User: The target is DNA-directed RNA polymerase subunit H from the DPANN group: MVKKQIQIQDHVLLLKHKKLDDKALEGLLNKYNISPKQLPKVYKKDPALREIEDVKAGDIIEIERDSPTANKTKFYRVVVDG

The starting design is a 69-residue minibinder: SNSPDDDARNAAYYRILEEGAKEEAEKPGVDIDEAVEVVKQMIVNATGYPPPLIEPEVRFIVELYVELQ

Computed backbone of the complex, before any changes:
């Protein structure tokens, strides 16, 4: 039997990840009046980031969930060294 | 910056997300939207993270736990 407790990042890694460009980043931060430190973190070495080139601390990762029955939704992480 | 308070807040986010979503999803006849609101509020109370930024992930994880039932 598969364990009932899940590791969230094991499921998130299957979603589409991309690094935000400067325009999208500015829009996100201004819309919510926040700084990157107010976002959940992901380590630079996280397997979910393996296909993103030149990821560095401070980059913002957009994670997109594509539902067959609903609109696409997006959530965010800030990259930290770890 | 990555102060100890920032690290603690981040850890609370993931712990509440996992534990809260599991608890809500285990309720008989769970209403997904209601469960999402409960877990979202728990996270906001512990972290101050903006609700619209966290809701999509909260919904994702609640839905995952419901599917595991």
């Amino acid at each position: 039997m598969v364990k009932k407790q899940i590791q969230i990042q094991d499921h998130v890694l299957l979603l589409k990840h991309k690094k935000l460009d400067d325009k999208a980043l500015e829009g996100l931060l201004n819309k919510y009046n926040i700084s990157p430190k107010q976002l959940p973190k992901v380590y630079k070495k996280d397997p979910a980031l393996r296909e993103i080139e030149d990821v560095k601390a401070g980059d913002i990762i957009e994670i997109e969930r594509d539902s067959p029955t609903a609109n696409k939704t997006k959530f965010y992480r800030v990259v930290v060294d770890g | 910056s990555n102060s100890p308070d920032d690290d603690a807040r981040n850890a609370a986010y993931y712990r509440i997300l996992e534990e809260g979503a599991k608890e809500e999803a285990e309720k008989p006849g769970v209403d997904i939207d209601e469960a999402v609101e409960v877990v979202k509020q728990m996270i906001v109370n512990a972290t101050g993270y903006p609700p619209p930024l966290i809701e999509p992930e909260v919904r994702f994880i609640v839905e995952l736990y419901v599917e595991l039932q």

Where do they meet?

Advisor: The binder's first and third helices and a loop cover a site that includes the target's nonpolar I8, I34, P40 and F75 and its basic K41, R65 and R77. Every structure and binding effect here is computed, not measured.

User: Binder L53, in the third helix, touches target Y32, I34 and Y76. Rate L53I: helps, hurts, or neutral?

Advisor: It is predicted to help, and this becomes the working design. Isoleucine keeps target Y32 and I34 and trades Y76 for L39. Branching nearer the backbone probably fits this hydrophobic patch better.

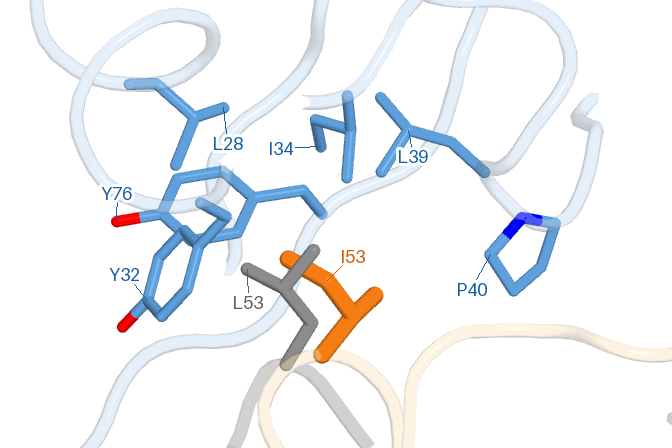
L53I, with the old side chain gray, the new one orange, and target residues including Y32, I34 and L39 blue. Throughout, dashed lines are the polar contacts of just the one model drawn; the text counts only contacts that most of the models share.

User: The binder's loop residue Y49 lies against target Q38, L39 and P40. Does Y49F make a worse binder than the working design?

Advisor: No, predicted binding is about the same, so Y49 stays. Phenylalanine touches the same residues, suggesting that the hydroxyl adds little.

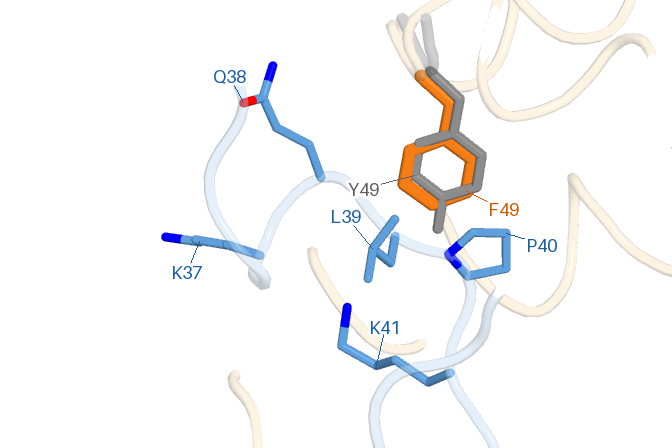
Y49F beside target Q38, L39 and P40.

User: Binder L17 grazes target I8, E18 rests on it, and E57 touches target F75 and forms a salt bridge with R77. Is L17Q/E18Q/E57W predicted to be the better binder?

Advisor: No, it is predicted to be far worse and is dropped. Tryptophan reaches target V12, L15, I63 and F75, but the salt bridge disappears, neither glutamine holds a contact, and the binder shifts. Lost charge pairing and lost packing on target I8 may both contribute.

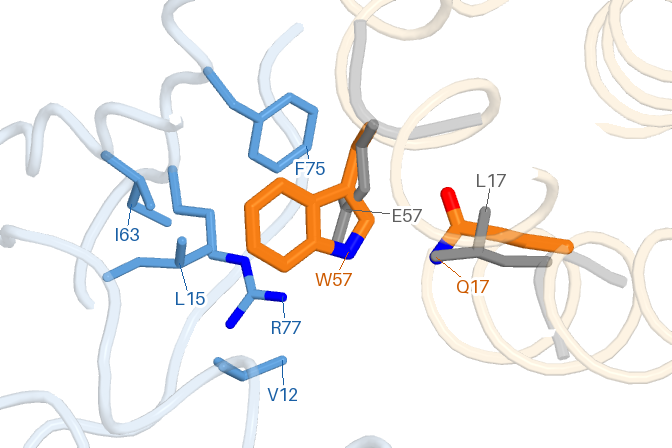
E57W and L17Q, with target V12, L15, F75 and R77.

User: Binder N2 brushes target V80, F60 touches target L15 and R65, and L68 meets target I6. Does N2P/F60Q/L68K bind more tightly than the working design?

Advisor: No, predicted binding is weaker, so none is kept. Proline rests on target V80 and glutamine on R65 and F75, while lysine leaves I6. Making two hydrophobic side chains polar is a plausible cost, though the effects are not separated.

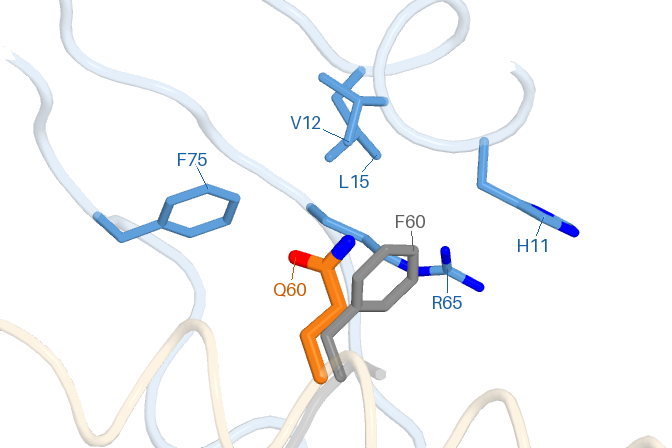
F60Q near target L15, R65 and F75.

User: Binder K22 just reaches target Q5, F60 sits on target L15 and R65, and Y65 on target I8. Does K22R/F60Y/Y65F help, hurt, or do neither?

Advisor: It helps in the prediction, and all three enter the working design. Arginine hydrogen-bonds to the backbone of target I6, tyrosine adds target F75, and phenylalanine spans target I6 and I8. The gain could come from the new bond, the broader packing, or both.

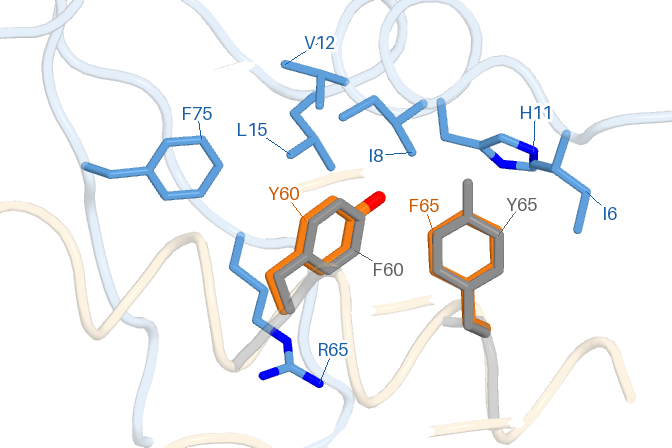
F60Y and Y65F, with target I6, I8, L15, R65 and F75.

User: Binder Y13, in the first helix, leans on target P40. Is the binder worse after Y13F?

Advisor: No, it is expected to bind about as well, and the working design is unchanged. The ring still meets target P40, apparently without needing its hydroxyl.

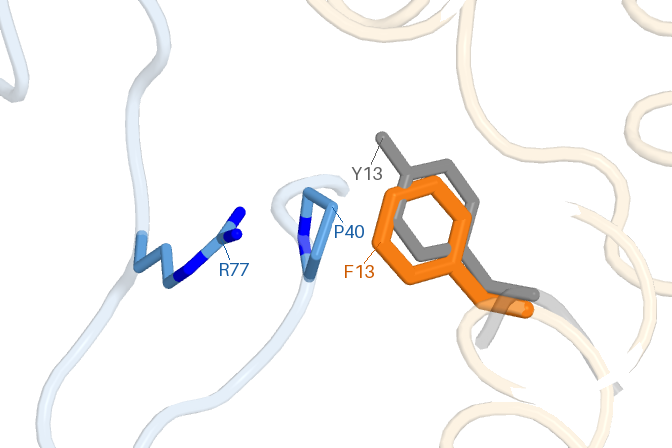
Y13F near target P40 and R77.

User: Binder Y49 now touches target Q38 and P40. Is the Y49F variant predicted to be the better binder here?

Advisor: No, it is predicted to be comparable and is not adopted. Phenylalanine adds target L39, but binder R22 loses its bond to target I6 and binder Y60 leaves target F75, perhaps offsetting that.

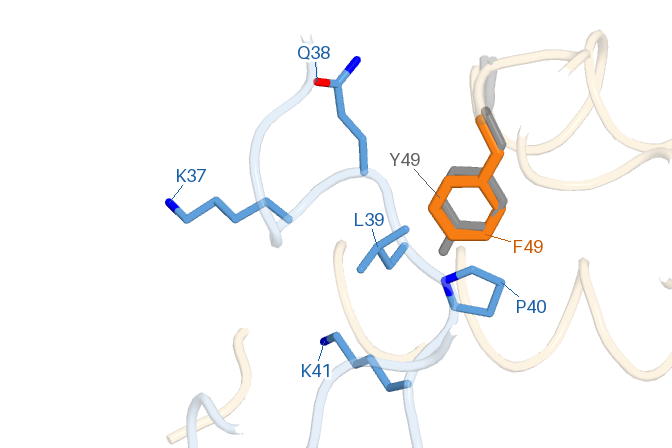
Y49F along target K37 through K41.

User: Binder Y49 contacts target Q38 and P40, Y60 contacts target L15, R65 and F75, and I61 contacts target I8. Does Y49F/Y60R/I61A bind more tightly?

Advisor: No, modelled binding is weaker, and the design is set aside. All three positions keep their partners, with phenylalanine adding target L39 and arginine adding H11, although binder F65 loses target I6. These contacts do not clearly explain the decline, but arginine beside target R65 may bring charge repulsion.

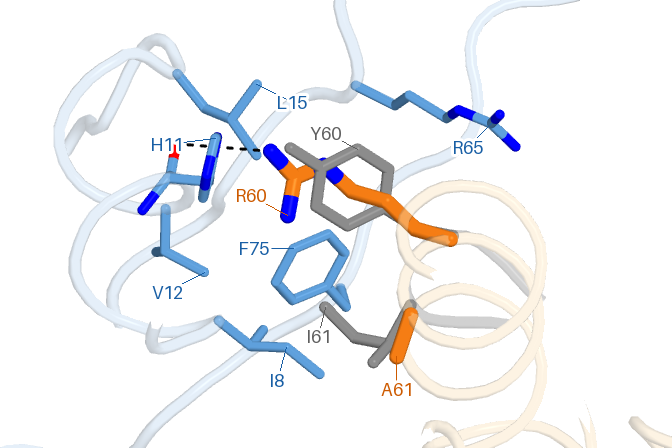
Y60R and I61A, with target I8, H11, R65 and F75.

User: Binder N2 touches target V80, N10 lies against target K41 and hydrogen-bonds to its backbone, and Y13 touches target P40. How does N2Q/N10Y/Y13F rate: helpful, harmful, or neutral?

Advisor: Very harmful, by prediction, so it is discarded. Glutamine adds target K41 and phenylalanine keeps P40. However, Y10 lacks the backbone bond, and binder Y14 loses both its own bond to target K41 and its packing on R77. Since Y13F alone is neutral, a bulky Y10 disrupting these bonds is a reasonable suspect, though N2Q cannot be excluded.

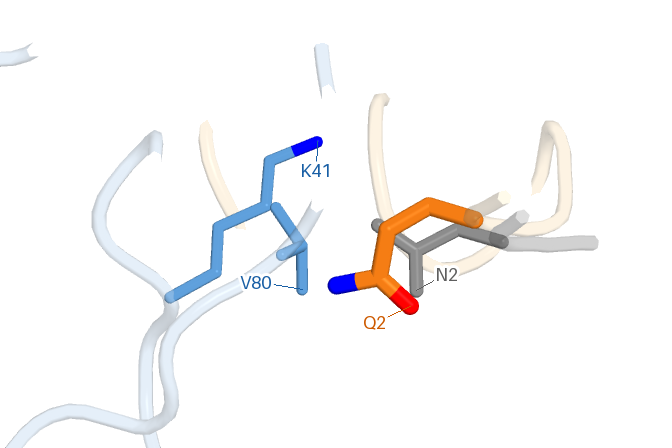
N2Q beside target K41 and V80.

User: Binder R9 has no lasting target contact, Y13 meets target P40, and I61 meets target I8. Is the binder worse after R9K/Y13F/I61A?

Advisor: No, it is predicted to bind better and becomes the working design. Lysine stays unengaged, and the other two keep their partners. Elsewhere, binder E18 gains target Q7 and a hydrogen bond to the I8 backbone, and binder E57 bonds to target Q9, while binder L17 and Y60 lose target I8 and L15, respectively. Alanine may let this target segment settle closer, but I61A also appears in the unfavorable Y49F/Y60R/I61A, and no single mutation can take the credit.

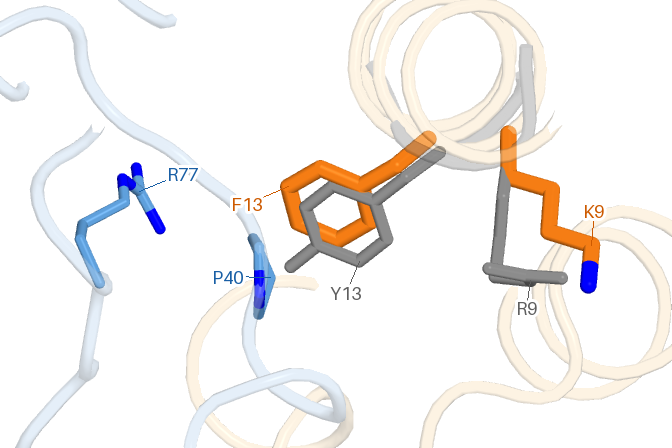
Y13F and R9K, with target P40 and R77.

User: In this working design, binder Y49 covers target Q38, L39 and P40. Is Y49F predicted to be better?

Advisor: No, the prediction is comparable, and tyrosine remains. Its contacts carry over, again suggesting that the ring does the work.

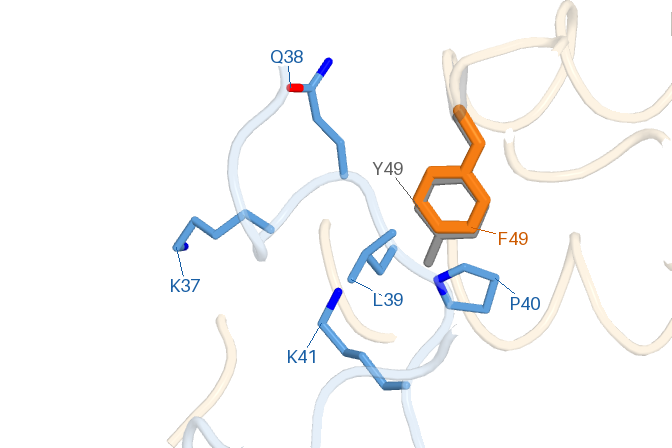
Y49F against target Q38, L39 and P40.

User: Binder Y49 has those same partners, F65 touches target I6 and I8, and V66 has no stable partner on the target. Does Y49F/F65Y/V66R bind more tightly?

Advisor: No, computed binding is essentially unchanged, so the working design stands. Both rings keep their contacts, and arginine finds none. Y65 adds a hydrogen bond to the backbone of target I6, which may only repay the cost of taking its hydroxyl out of water.

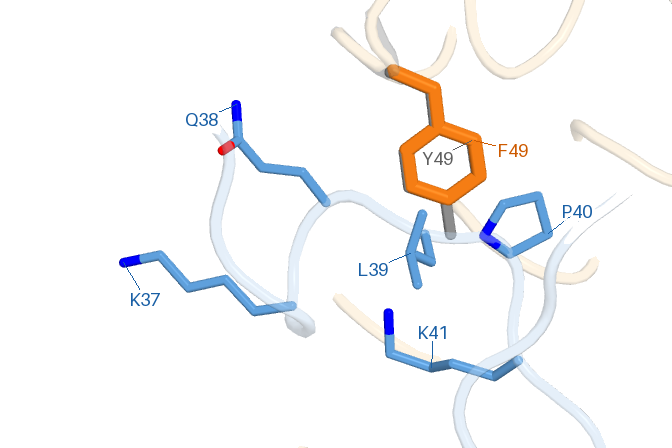
Y49F with the target stretch from K37 to K41.

User: Binder L68, near the chain's end, touches target I6. Rate L68A: helps, hurts, or neutral?

Advisor: Neutral in the prediction, so leucine stays. Alanine still reaches target I6, and binder Y60 picks up target H11 and L15. A large side chain seems unnecessary here.

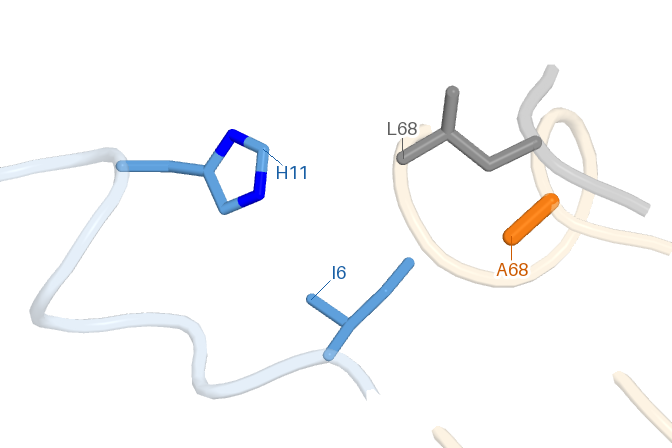
L68A near target I6 and H11.

User: Binder N2 touches target K41 and V80. Binder E18 holds target Q7 and I8, and binder E57 engages target Q9, F75 and R77. Is the binder worse after N2Q/E18W/E57M?

Advisor: Yes, it is predicted to bind worse and is not kept. Glutamine hydrogen-bonds to target K41, but tryptophan retains only packing on I8, and methionine only on F75. Binder Y14 also loses target Q9 and R77. New contacts elsewhere probably cannot replace the glutamates' hydrogen bonds and salt bridge.

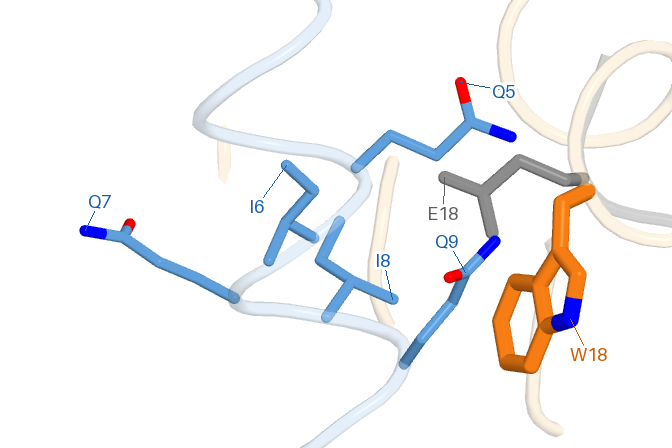
E18W beside target Q7, I8 and Q9.

User: Binder F65 rests on target I6 and I8. Is F65Y alone predicted to be the better binder?

Advisor: No, it is predicted to be comparable, and F65 stays. Tyrosine keeps only target I8, while binder Y60 gains target H11. Either ring appears acceptable.

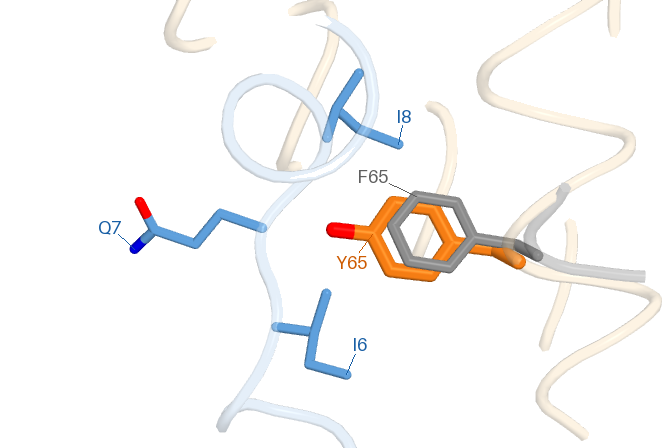
F65Y next to target I6, Q7 and I8.

User: Binder F13 touches target P40. Binder Y14 lies on target Q9 and R77, hydrogen-bonding to R77 and the K41 backbone, and binder Y60 touches target V12, R65 and F75. Does F13W/Y14R/Y60R bind more tightly?

Advisor: No, predicted binding is far weaker, and the design is rejected. Tryptophan adds target R77, and R60 hydrogen-bonds to target H11. But R14 gives up the tyrosine's bonds and sits near target R77, while R60 sits near target R65. Lost bonds and repulsion between positive charges are the likely causes.

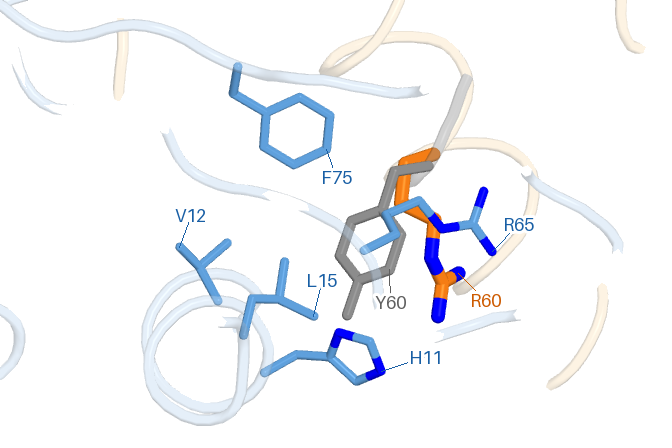
Y60R among target H11, R65 and F75.

User: Which design is best overall?

Advisor: The one carrying R9K/Y13F/K22R/L53I/F60Y/I61A/Y65F, which has a confidently modelled interface and is predicted to bind far better than the start: SNSPDDDAKNAAFYRILEEGAREEAEKPGVDIDEAVEVVKQMIVNATGYPPPIIEPEVRYAVELFVELQ

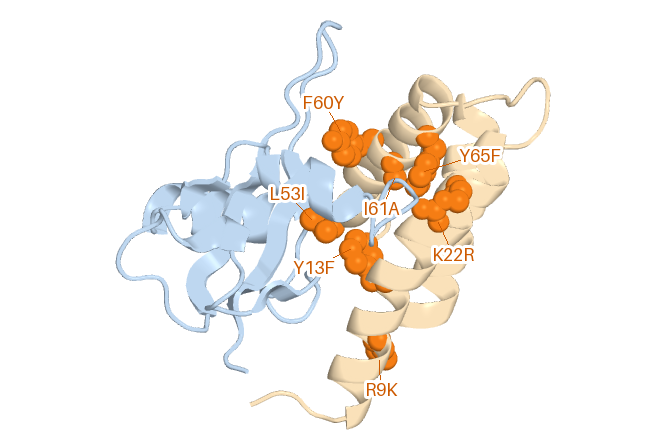
The final complex, with the target pale blue, the binder pale orange, and side chains that differ from the start as orange spheres.

User: What does this target want from a binder?

Advisor: The predictions favor a polar network surrounded by hydrophobic packing. Binder N10 and Y14 hydrogen-bond to the backbone of target K41, binder E18 to that of target I8, and binder E57 and E63 pair with target R77 and R65.

For packing, they favor isoleucine at binder position 53 against target Y32, I34 and L39, and an aromatic ring at 60 against target R65 and F75. Phenylalanine or tyrosine serves at binder positions 13, 49 and 65, and alanine can suffice at 61 and 68.

They argue against arginine at binder positions 14 or 60, where it faces a target arginine, and against replacing binder N10, E18 or E57 with bulky or nonpolar side chains. Those warnings come from combined mutations, so each position's share remains an inference.